# Mutating an antibody Fv against a YggU-like protein

The target is a YggU-like protein from Sordariales: MSTQRALWFVASKASKKPSPQGTQGGTIYIHCHVKPGASKNREGVTSITDEAVEICVAAQAKEGEANKAVVKVLSEALNLPKSNLEITQGLKSRAKTIAVAAPGSWVGGSGGEAECLERVKTHLNKATEA

The starting Fv, numbered sequentially along each chain, is: VH: EVQLVESGGGLIQPGGSLRLSCVVSGFTVSDSIMSWIRQAPGKGLEWVSVIFKIGVTLYADSVKGRFTISRDSSQNTLYLQMNSLRAEDTAVYYCARYTEEGVAWGQGTLVTVSS VL: DIQMTQSPSPLSASVGDRVTITCQASQDAYIELNWYQQKPGKAPKLLIHDATSLEAGVPSRFSGSGSGTDFTFTISSLQPEDIATYYCQQVYPYPTTFGGGTKVEIK

Structure prediction before any mutation:
């Protein structure tokens, strides 16, 4: 999808009240392309473009196994609990959108969205080098 | 067996507030994507709001700022708080559970907004 | 937002006819599309999920096909009990949206 953004952020308007999921800062969205059926040694984030994060998983592309693997790969890459992540679009598609509950510390003060997205990019780039 | 039962509908004047409830059984309300969908009399279906498993919420533009979706896992209940109601909010309101295997619906509760 | 264009809007047919209803999505919905039957005064009933997957207990005369932006729902031989309004719904992305509905009536 040539017009899709790989990453974007939606600020939380709402609560000053802490959330168990750490959502008080807002939500990061990751658009990814998933290649299932890779070897276990090849699981991970393989590249990042302006349009998508490319991910390989060992699980086969059916019955939710690939979905679980995608969440695991991103949880590890971002160093966030799996409970902070959810596939919100493309449950049956290789093109998926993942919502990530951003920790409040990632959103920061005046830098907000830009700081959060830069932190996400840093984590994902580091994961591609591993 | 999955069941969803809505309640809390009724007649209210414009500008008023109502809270809808959807008591679910056969699953835990926080373990599924939950939505409210409405249907004005004689009209088609319109999505209203969703709450994801991680607690992220989204709203249709027509209700944003006036409606709030929430849930309470201890009561296994989904809620829709509706404020600043308008005549165009008159509809049957359904709650729905989305999974990878399909969608389960409640039977709906009627909200009528009329002076 | 994805727009779902459903046609025909009303439809009259005879018992035994093949009935075809289409939905076109304004963006790629892959296979994440549902079809519902709704009878007056009742909640919508899911017939087909993921464009082609028939729900348990749904008669085999109902079928769905398509992917991407173009989806088709077919009743191979219309029965009197199939008089209803039929809706498509794209399930993802959000906001999820419905087609305008097709009221199927017997001539």
């Amino acid at each position: 999808m040539s017009t899709q953004r790989a990453l974007w952020f939606v600020a939380s308007k709402a609560s000053k009240k802490p959330s168990p999921q750490g959502t008080q800062g807002g939500t990061i969205y990751i658009h990814c392309h998933v290649k299932p059926g890779a070897s276990k040694n090849r699981e991970g984030v393989t590249s990042i473009t302006d349009e998508a994060v490319e991910i390989c998983v060992a699980a086969q592309a059916k019955e939710g196994e690939a979905n679980k693997a995608v969440v695991k790969v991103l949880s590890e890459a971002l160093n966030l609990p799996k409970s902070n992540l959810e596939i919100t679009q493309g449950l049956k598609s290789r093109a998926k959108t993942i919502a990530v509950a951003a920790p409040g510390s990632w959103v920061g003060g005046s830098g907000g969205e830009a700081e959060c997205l830069e932190r996400v990019k840093t984590h994902l780039n580091k994961a591609t080098e591993a | 067996e999955v069941q969803l039962v809505e309640s809390g509908g009724g007649l209210i004047q414009p500008g008023g507030s109502l809270r809808l409830s959807c008591v679910v059984s056969g699953f835990t309300v926080s373990d599924s994507i939950m939505s409210w969908i409405r249907q004005a009399p004689g009209k088609g279906l319109e999505w209203v709001s969703v709450i994801f498993k991680i607690g992220v919420t989204l709203y249709a533009d027509s209700v944003k700022g006036r409606f709030t979706i929430s849930r309470d896992s201890s009561q296994n209940t989904l809620y829709l708080q509706m404020n600043s109601l308008r005549a165009e909010d008159t509809a049957v309101y359904y709650c729905a559970r989305y999974t990878e295997e399909g969608v389960a619906w409640g039977q709906g509760t009627l909200v009528t907004v009329s002076s | 937002d994805i727009q779902m264009t459903q046609s025909p809007s009303p439809l009259s047919a005879s018992v035994g006819d093949r009935v075809t209803i289409t939905c076109q999505a304004s963006q790629d919905a892959y296979i994440e599309l549902n079809w519902y039957q709704q009878k007056p005064g009742k909640a919508p009933k899911l017939l087909i999920h993921d464009a082609t997957s028939l729900e348990a207990g749904v008669p085999s005369r109902f079928s769905g096909s398509g992917s991407g932006t173009d989806f088709t729902f077919t009743i191979s031989s219309l029965q009197p009990e199939d008089i209803a309004t039929y809706y498509c719904q794209q399930v993802y992305p959000y906001p999820t949206t419905f087609g305008g509905g097709t009221k199927v009536e017997i001539k």

All structures here are computed, and each mutation's effect is deduced from those predictions rather than measured.

## Step 1: alanine in place of heavy-chain Ile33

Ile33, in CDR-H1, only grazes target Glu86. Alanine is expected to enhance affinity, and this variant becomes the current lead. Ala33 makes no lasting contact with the target, so the contacts leave the gain unexplained.

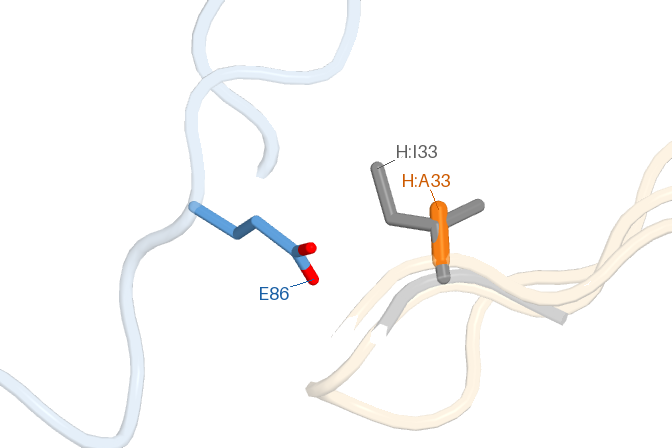
Alanine (orange) in place of heavy-chain Ile33 (gray), with target Glu86 (blue). The close-ups each come from a single predicted structure, whose polar contacts are dashed; only those that persist from model to model count as bonds in the text.

## Step 2: isoleucine in place of light-chain Glu32

Glu32, in CDR-L1, rests against Gly90 and Lys92 in a target loop and hydrogen-bonds to that loop's backbone at Leu91 and Lys92. Isoleucine brings a large predicted loss and is dropped. The variant cannot be placed reliably on the target, probably because a hydrocarbon side chain cannot accept those hydrogen bonds.

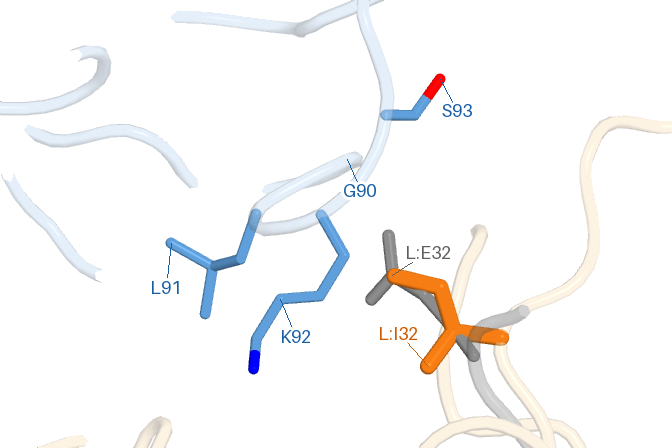
Isoleucine in place of light-chain Glu32, overlaid on the earlier pose beside target Gly90 to Ser93.

## Step 3: arginine in place of heavy-chain Phe52

Phe52, in CDR-H2, lies against Glu86 and Thr88 on a target strand. With arginine, predicted binding is much weaker, so phenylalanine stays. No dependable binding geometry emerges. Although arginine could in principle pair with target Glu86, this spot seems to need the ring's broad packing surface.

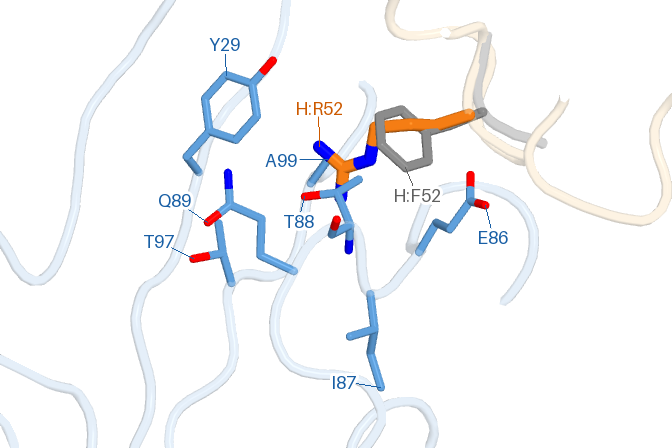
Arginine in place of heavy-chain Phe52, overlaid on the earlier pose near target Tyr29, Glu86 and Thr88.

## Step 4: leucine in place of heavy-chain Ile54

Ile54, also in CDR-H2, touches target Glu86 and Ala99, and its backbone hydrogen-bonds to that glutamate. Leucine is expected to reduce affinity sharply and is not kept. The modelled complex is too uncertain to supply contacts. Since both side chains have the same size, the position of the branch probably matters to the fit.

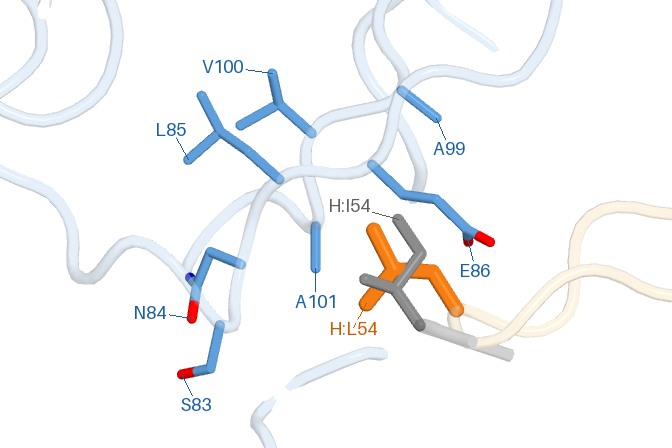
Leucine in place of heavy-chain Ile54, near target Asn84, Glu86 and Ala99.

## Step 5: threonine in place of heavy-chain Phe52

This mutation swaps the ring covering target Glu86 and Thr88 for a short, polar side chain. The predicted loss is large, and the current lead stands. As with arginine, the Fv has no convincing placement, which suggests a need for aromatic or hydrophobic bulk.

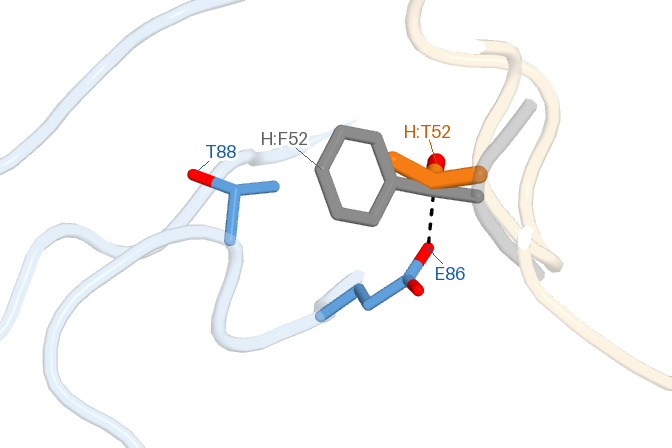
Threonine in place of heavy-chain Phe52, with target Glu86 and Thr88.

## Step 6: arginine in place of heavy-chain Lys53

Lys53, in CDR-H2, leans on target Glu86 and hydrogen-bonds to it through its own backbone. Predicted binding is stronger with arginine, which joins Ala33 in the current lead. Arg53 keeps those contacts and adds hydrogen bonds to the target backbone at Ser83 and Leu85. Its forked guanidinium group probably spans carbonyl oxygens, where a helix gives way to a strand, better than lysine's amine can.

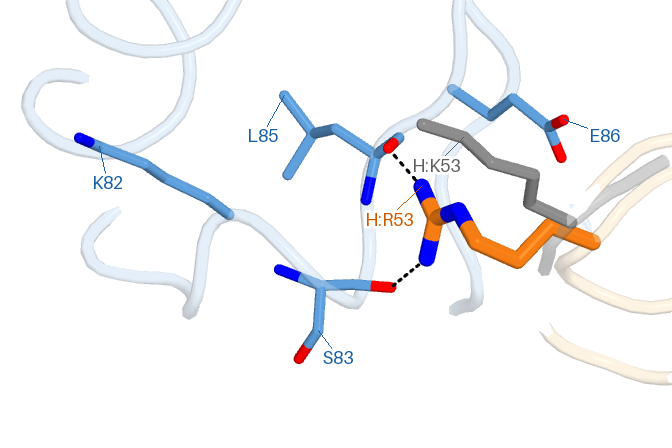
Arginine in place of heavy-chain Lys53, with target Lys82, Ser83, Leu85 and Glu86.

## Step 7: glutamate in place of light-chain Ile31

Ile31, in CDR-L1, sits against target Lys92. Glutamate is expected to reduce affinity greatly and is discarded. Without a trustworthy pose, the cause is unclear. Lost nonpolar packing or excess negative charge beside light-chain Glu32 may outweigh any attraction to the lysine.

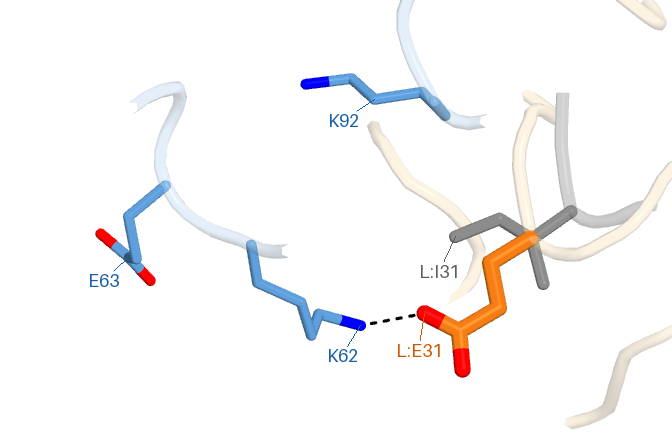
Glutamate in place of light-chain Ile31, with target Lys62, Glu63 and Lys92.

## Step 8: alanine in place of light-chain Pro93

Pro93, in CDR-L3, makes only glancing contact with target Gln89. Alanine gives a large predicted gain and enters the current lead. Ala93 settles against that glutamine, and light-chain Tyr92 now hydrogen-bonds to it. Light-chain Tyr30 also reaches target Ala95, while light-chain Glu32 gains a hydrogen bond to target Ser93. Removing proline's backbone constraint may let both CDR-L3 and CDR-L1 seat more closely.

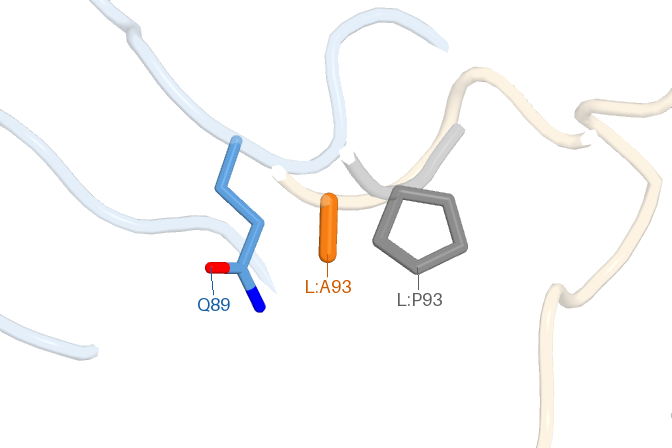
Alanine in place of light-chain Pro93, with target Gln89.

## Step 9: serine in place of light-chain Tyr30

Tyr30, in CDR-L1, covers target Ser93 and Ala95. Serine weakens predicted binding, so tyrosine remains. Ser30 merely brushes target Lys92 and Ser93, and light-chain Tyr92 loses its hydrogen bond to target Gln89. The large ring may both supply packing and steady its CDR-L3 neighbor.

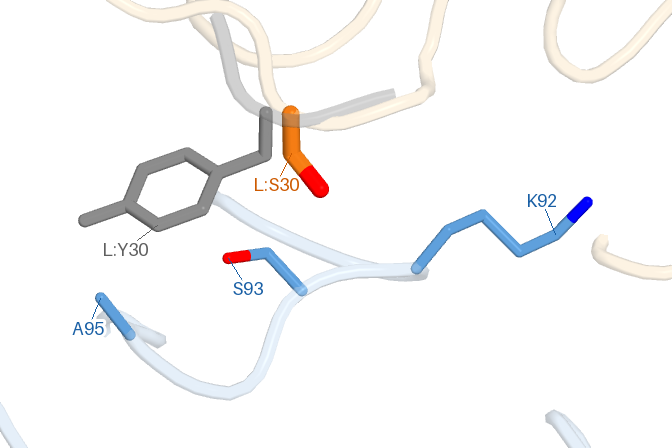
Serine in place of light-chain Tyr30, with target Lys92, Ser93 and Ala95.

## Step 10: histidine in place of light-chain Tyr92

Tyr92, in CDR-L3, nestles among target Gln89, Gly90, Ser93 and Ala95. Within that patch it hydrogen-bonds to Gln89 and the Ala95 backbone, and pairs backbone to backbone with Gly90. Histidine produces a predicted loss and is set aside. Of those contacts only the backbone pairing survives, and light-chain Glu32 loses its bond to the backbone of target Ser93. The smaller ring probably lacks tyrosine's reach.

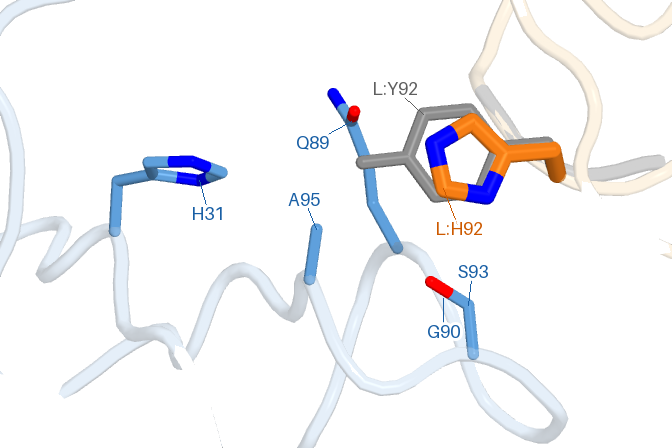
Histidine in place of light-chain Tyr92, with target Gln89, Gly90, Ser93 and Ala95.

## Step 11: aspartate in place of light-chain Glu32

In the current lead, Glu32 touches the target loop at Gly90 and Lys92, hydrogen-bonding to its backbone from Leu91 to Ser93 and to its Ser93 side chain. Aspartate is expected to reduce affinity, so glutamate is retained. Asp32 holds only target Lys92, through packing and a bond to its backbone. The charge is unchanged, so the shorter side chain is the likely cause.

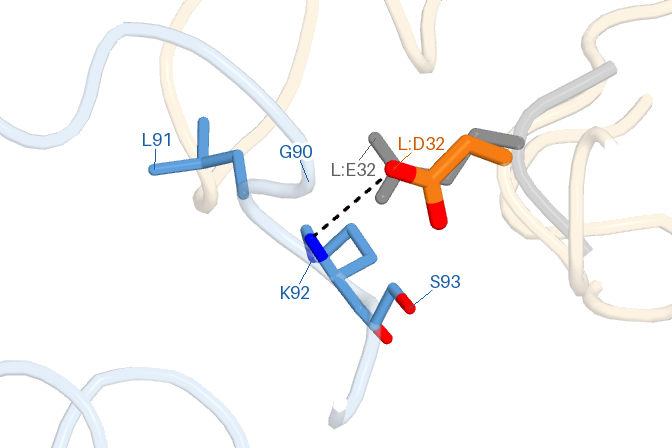
Aspartate in place of light-chain Glu32, with target Gly90 to Ser93.

## Step 12: proline in place of light-chain Tyr92

Tyr92 engages the target with both its side chain and its backbone, the latter bonded to target Gly90. Predicted binding is far weaker with proline, which is rejected. Pro92 only skims target Gln89 and Gly90, and light-chain Tyr30, Glu32 and Ala93 all give up contacts. Proline lacks both an aromatic ring and a backbone NH, and either absence could contribute.

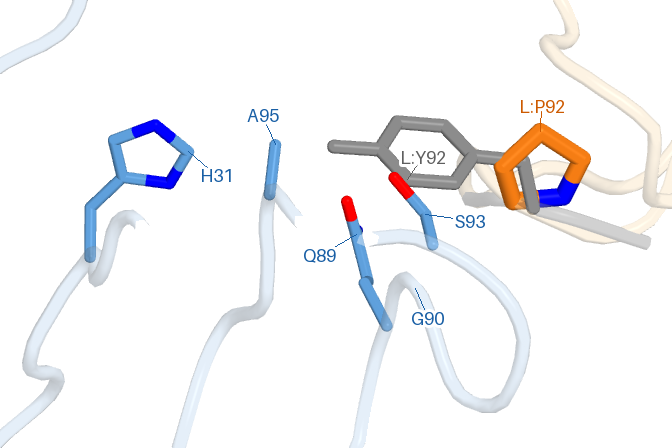
Proline in place of light-chain Tyr92, with target Gln89, Gly90, Ser93 and Ala95.

## Step 13: leucine in place of light-chain Tyr92

Here a branched hydrocarbon replaces the ring lying on target Gln89, Gly90, Ser93 and Ala95. A large predicted loss follows, leaving the current lead unchanged. Leu92 retains just the backbone bond to target Gly90. Light-chain Tyr30 leaves target Ala95, and light-chain Glu32 loses a bond to target Ser93. Histidine keeps the same backbone bond at less cost, hinting that a flat or polar ring suits this patch better than hydrophobic bulk alone.

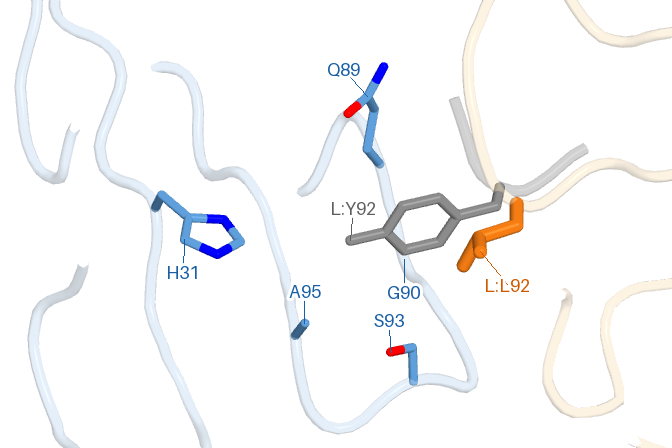
Leucine in place of light-chain Tyr92, with target Gln89, Gly90, Ser93 and Ala95.

## Step 14: threonine in place of light-chain Ala93

Ala93 rests on target Gln89. Threonine leaves predicted affinity about the same, and alanine is carried forward. Thr93 keeps the packing and hydrogen-bonds to the glutamine, but light-chain Tyr92 loses its own bond to that residue. The new bond may simply offset the old.

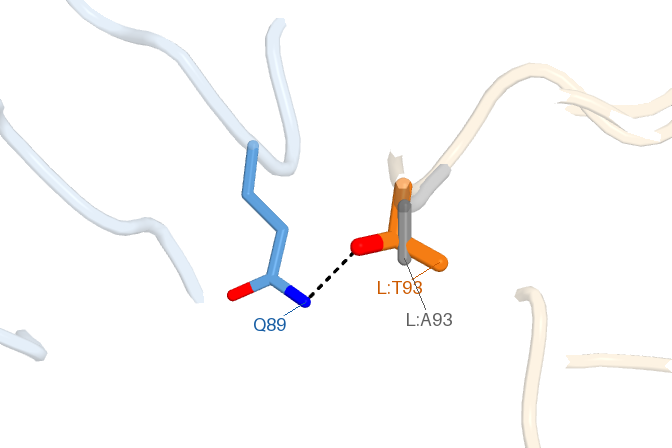
Threonine in place of light-chain Ala93, with target Gln89.

## Step 15: alanine in place of light-chain Tyr92

This mutation trims the side chain that bridges target Gln89 and Ala95 to a methyl group. It is expected to reduce affinity steeply and is not adopted. Ala92 hardly reaches target Gln89 and Gly90. Light-chain Tyr30 shifts from target Ala95 to target Lys92, and light-chain Glu32 loses its hydrogen bonds to target Ser93. Tyrosine thus appears to organize neighboring contacts as well as making its own.

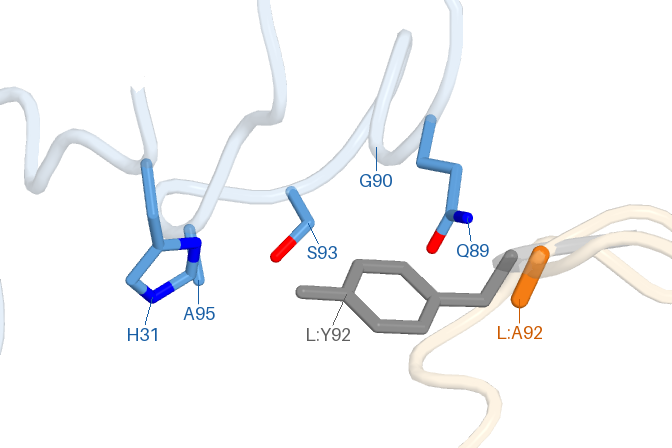
Alanine in place of light-chain Tyr92, with target Gln89, Gly90, Ser93 and Ala95.

## Step 16: phenylalanine in place of light-chain Tyr94

Tyr94, in CDR-L3, has only marginal contact with target Thr88. Predicted binding is essentially unchanged with phenylalanine, so the current lead stays. Phe94 is just as peripheral, although light-chain Tyr92 no longer presses against target Ala95. The hydroxyl at position 94 seems to contribute little.

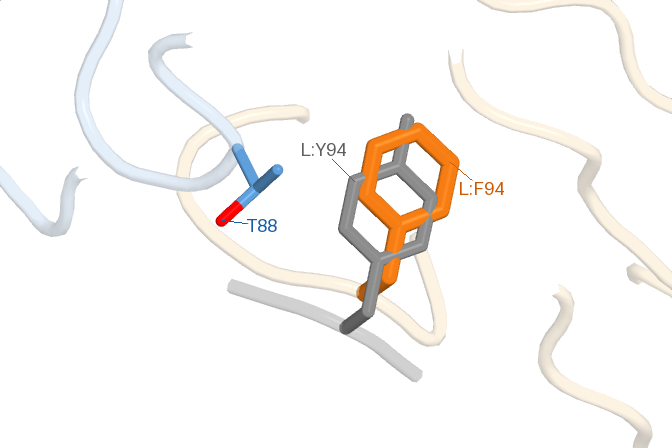
Phenylalanine in place of light-chain Tyr94, with target Thr88.

## The resulting design

The best design carries alanine in place of heavy-chain Ile33, arginine in place of heavy-chain Lys53 and alanine in place of light-chain Pro93. Its interface is modelled with confidence, and its predicted binding is much stronger than that of the starting Fv.

Its sequence is: VH: EVQLVESGGGLIQPGGSLRLSCVVSGFTVSDSAMSWIRQAPGKGLEWVSVIFRIGVTLYADSVKGRFTISRDSSQNTLYLQMNSLRAEDTAVYYCARYTEEGVAWGQGTLVTVSS VL: DIQMTQSPSPLSASVGDRVTITCQASQDAYIELNWYQQKPGKAPKLLIHDATSLEAGVPSRFSGSGSGTDFTFTISSLQPEDIATYYCQQVYAYPTTFGGGTKVEIK

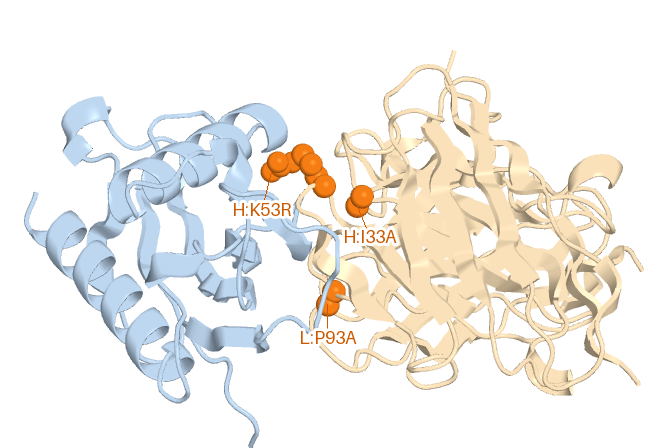
The final complex, with the target pale blue, the Fv pale orange and the side chains that differ from the start as orange spheres.

## What this target wants from a binder

Along the target strand bearing Glu86 and Thr88, the predictions favor an aromatic ring at heavy-chain position 52, an arginine at 53 that reaches the target backbone, and a beta-branched isoleucine at 54. Alanine is preferred to isoleucine at heavy-chain position 33.

Around target Gln89 to Ala95, they favor tyrosines at light-chain positions 30 and 92, and a glutamate at light-chain position 32 long enough to bond along the target loop. Light-chain position 93 does well with alanine or threonine, and 94 accepts tyrosine or phenylalanine. The salt bridge from light-chain Asp50 to target Lys92 persists in the final model but is untested, as are the contacts of heavy-chain Val56 with target Thr27 and of heavy-chain Glu100 with target Asn67 and Leu91.

The predictions argue against proline at light-chain position 92 or 93, against shrinking light-chain Tyr30 or Tyr92, and against a nonpolar residue in place of light-chain Glu32. They also disfavor trading heavy-chain Phe52 or light-chain Ile31 for a charge that merely looks complementary to the target. Even conservative mutations, such as leucine in place of heavy-chain Ile54 or aspartate in place of light-chain Glu32, are expected to reduce affinity.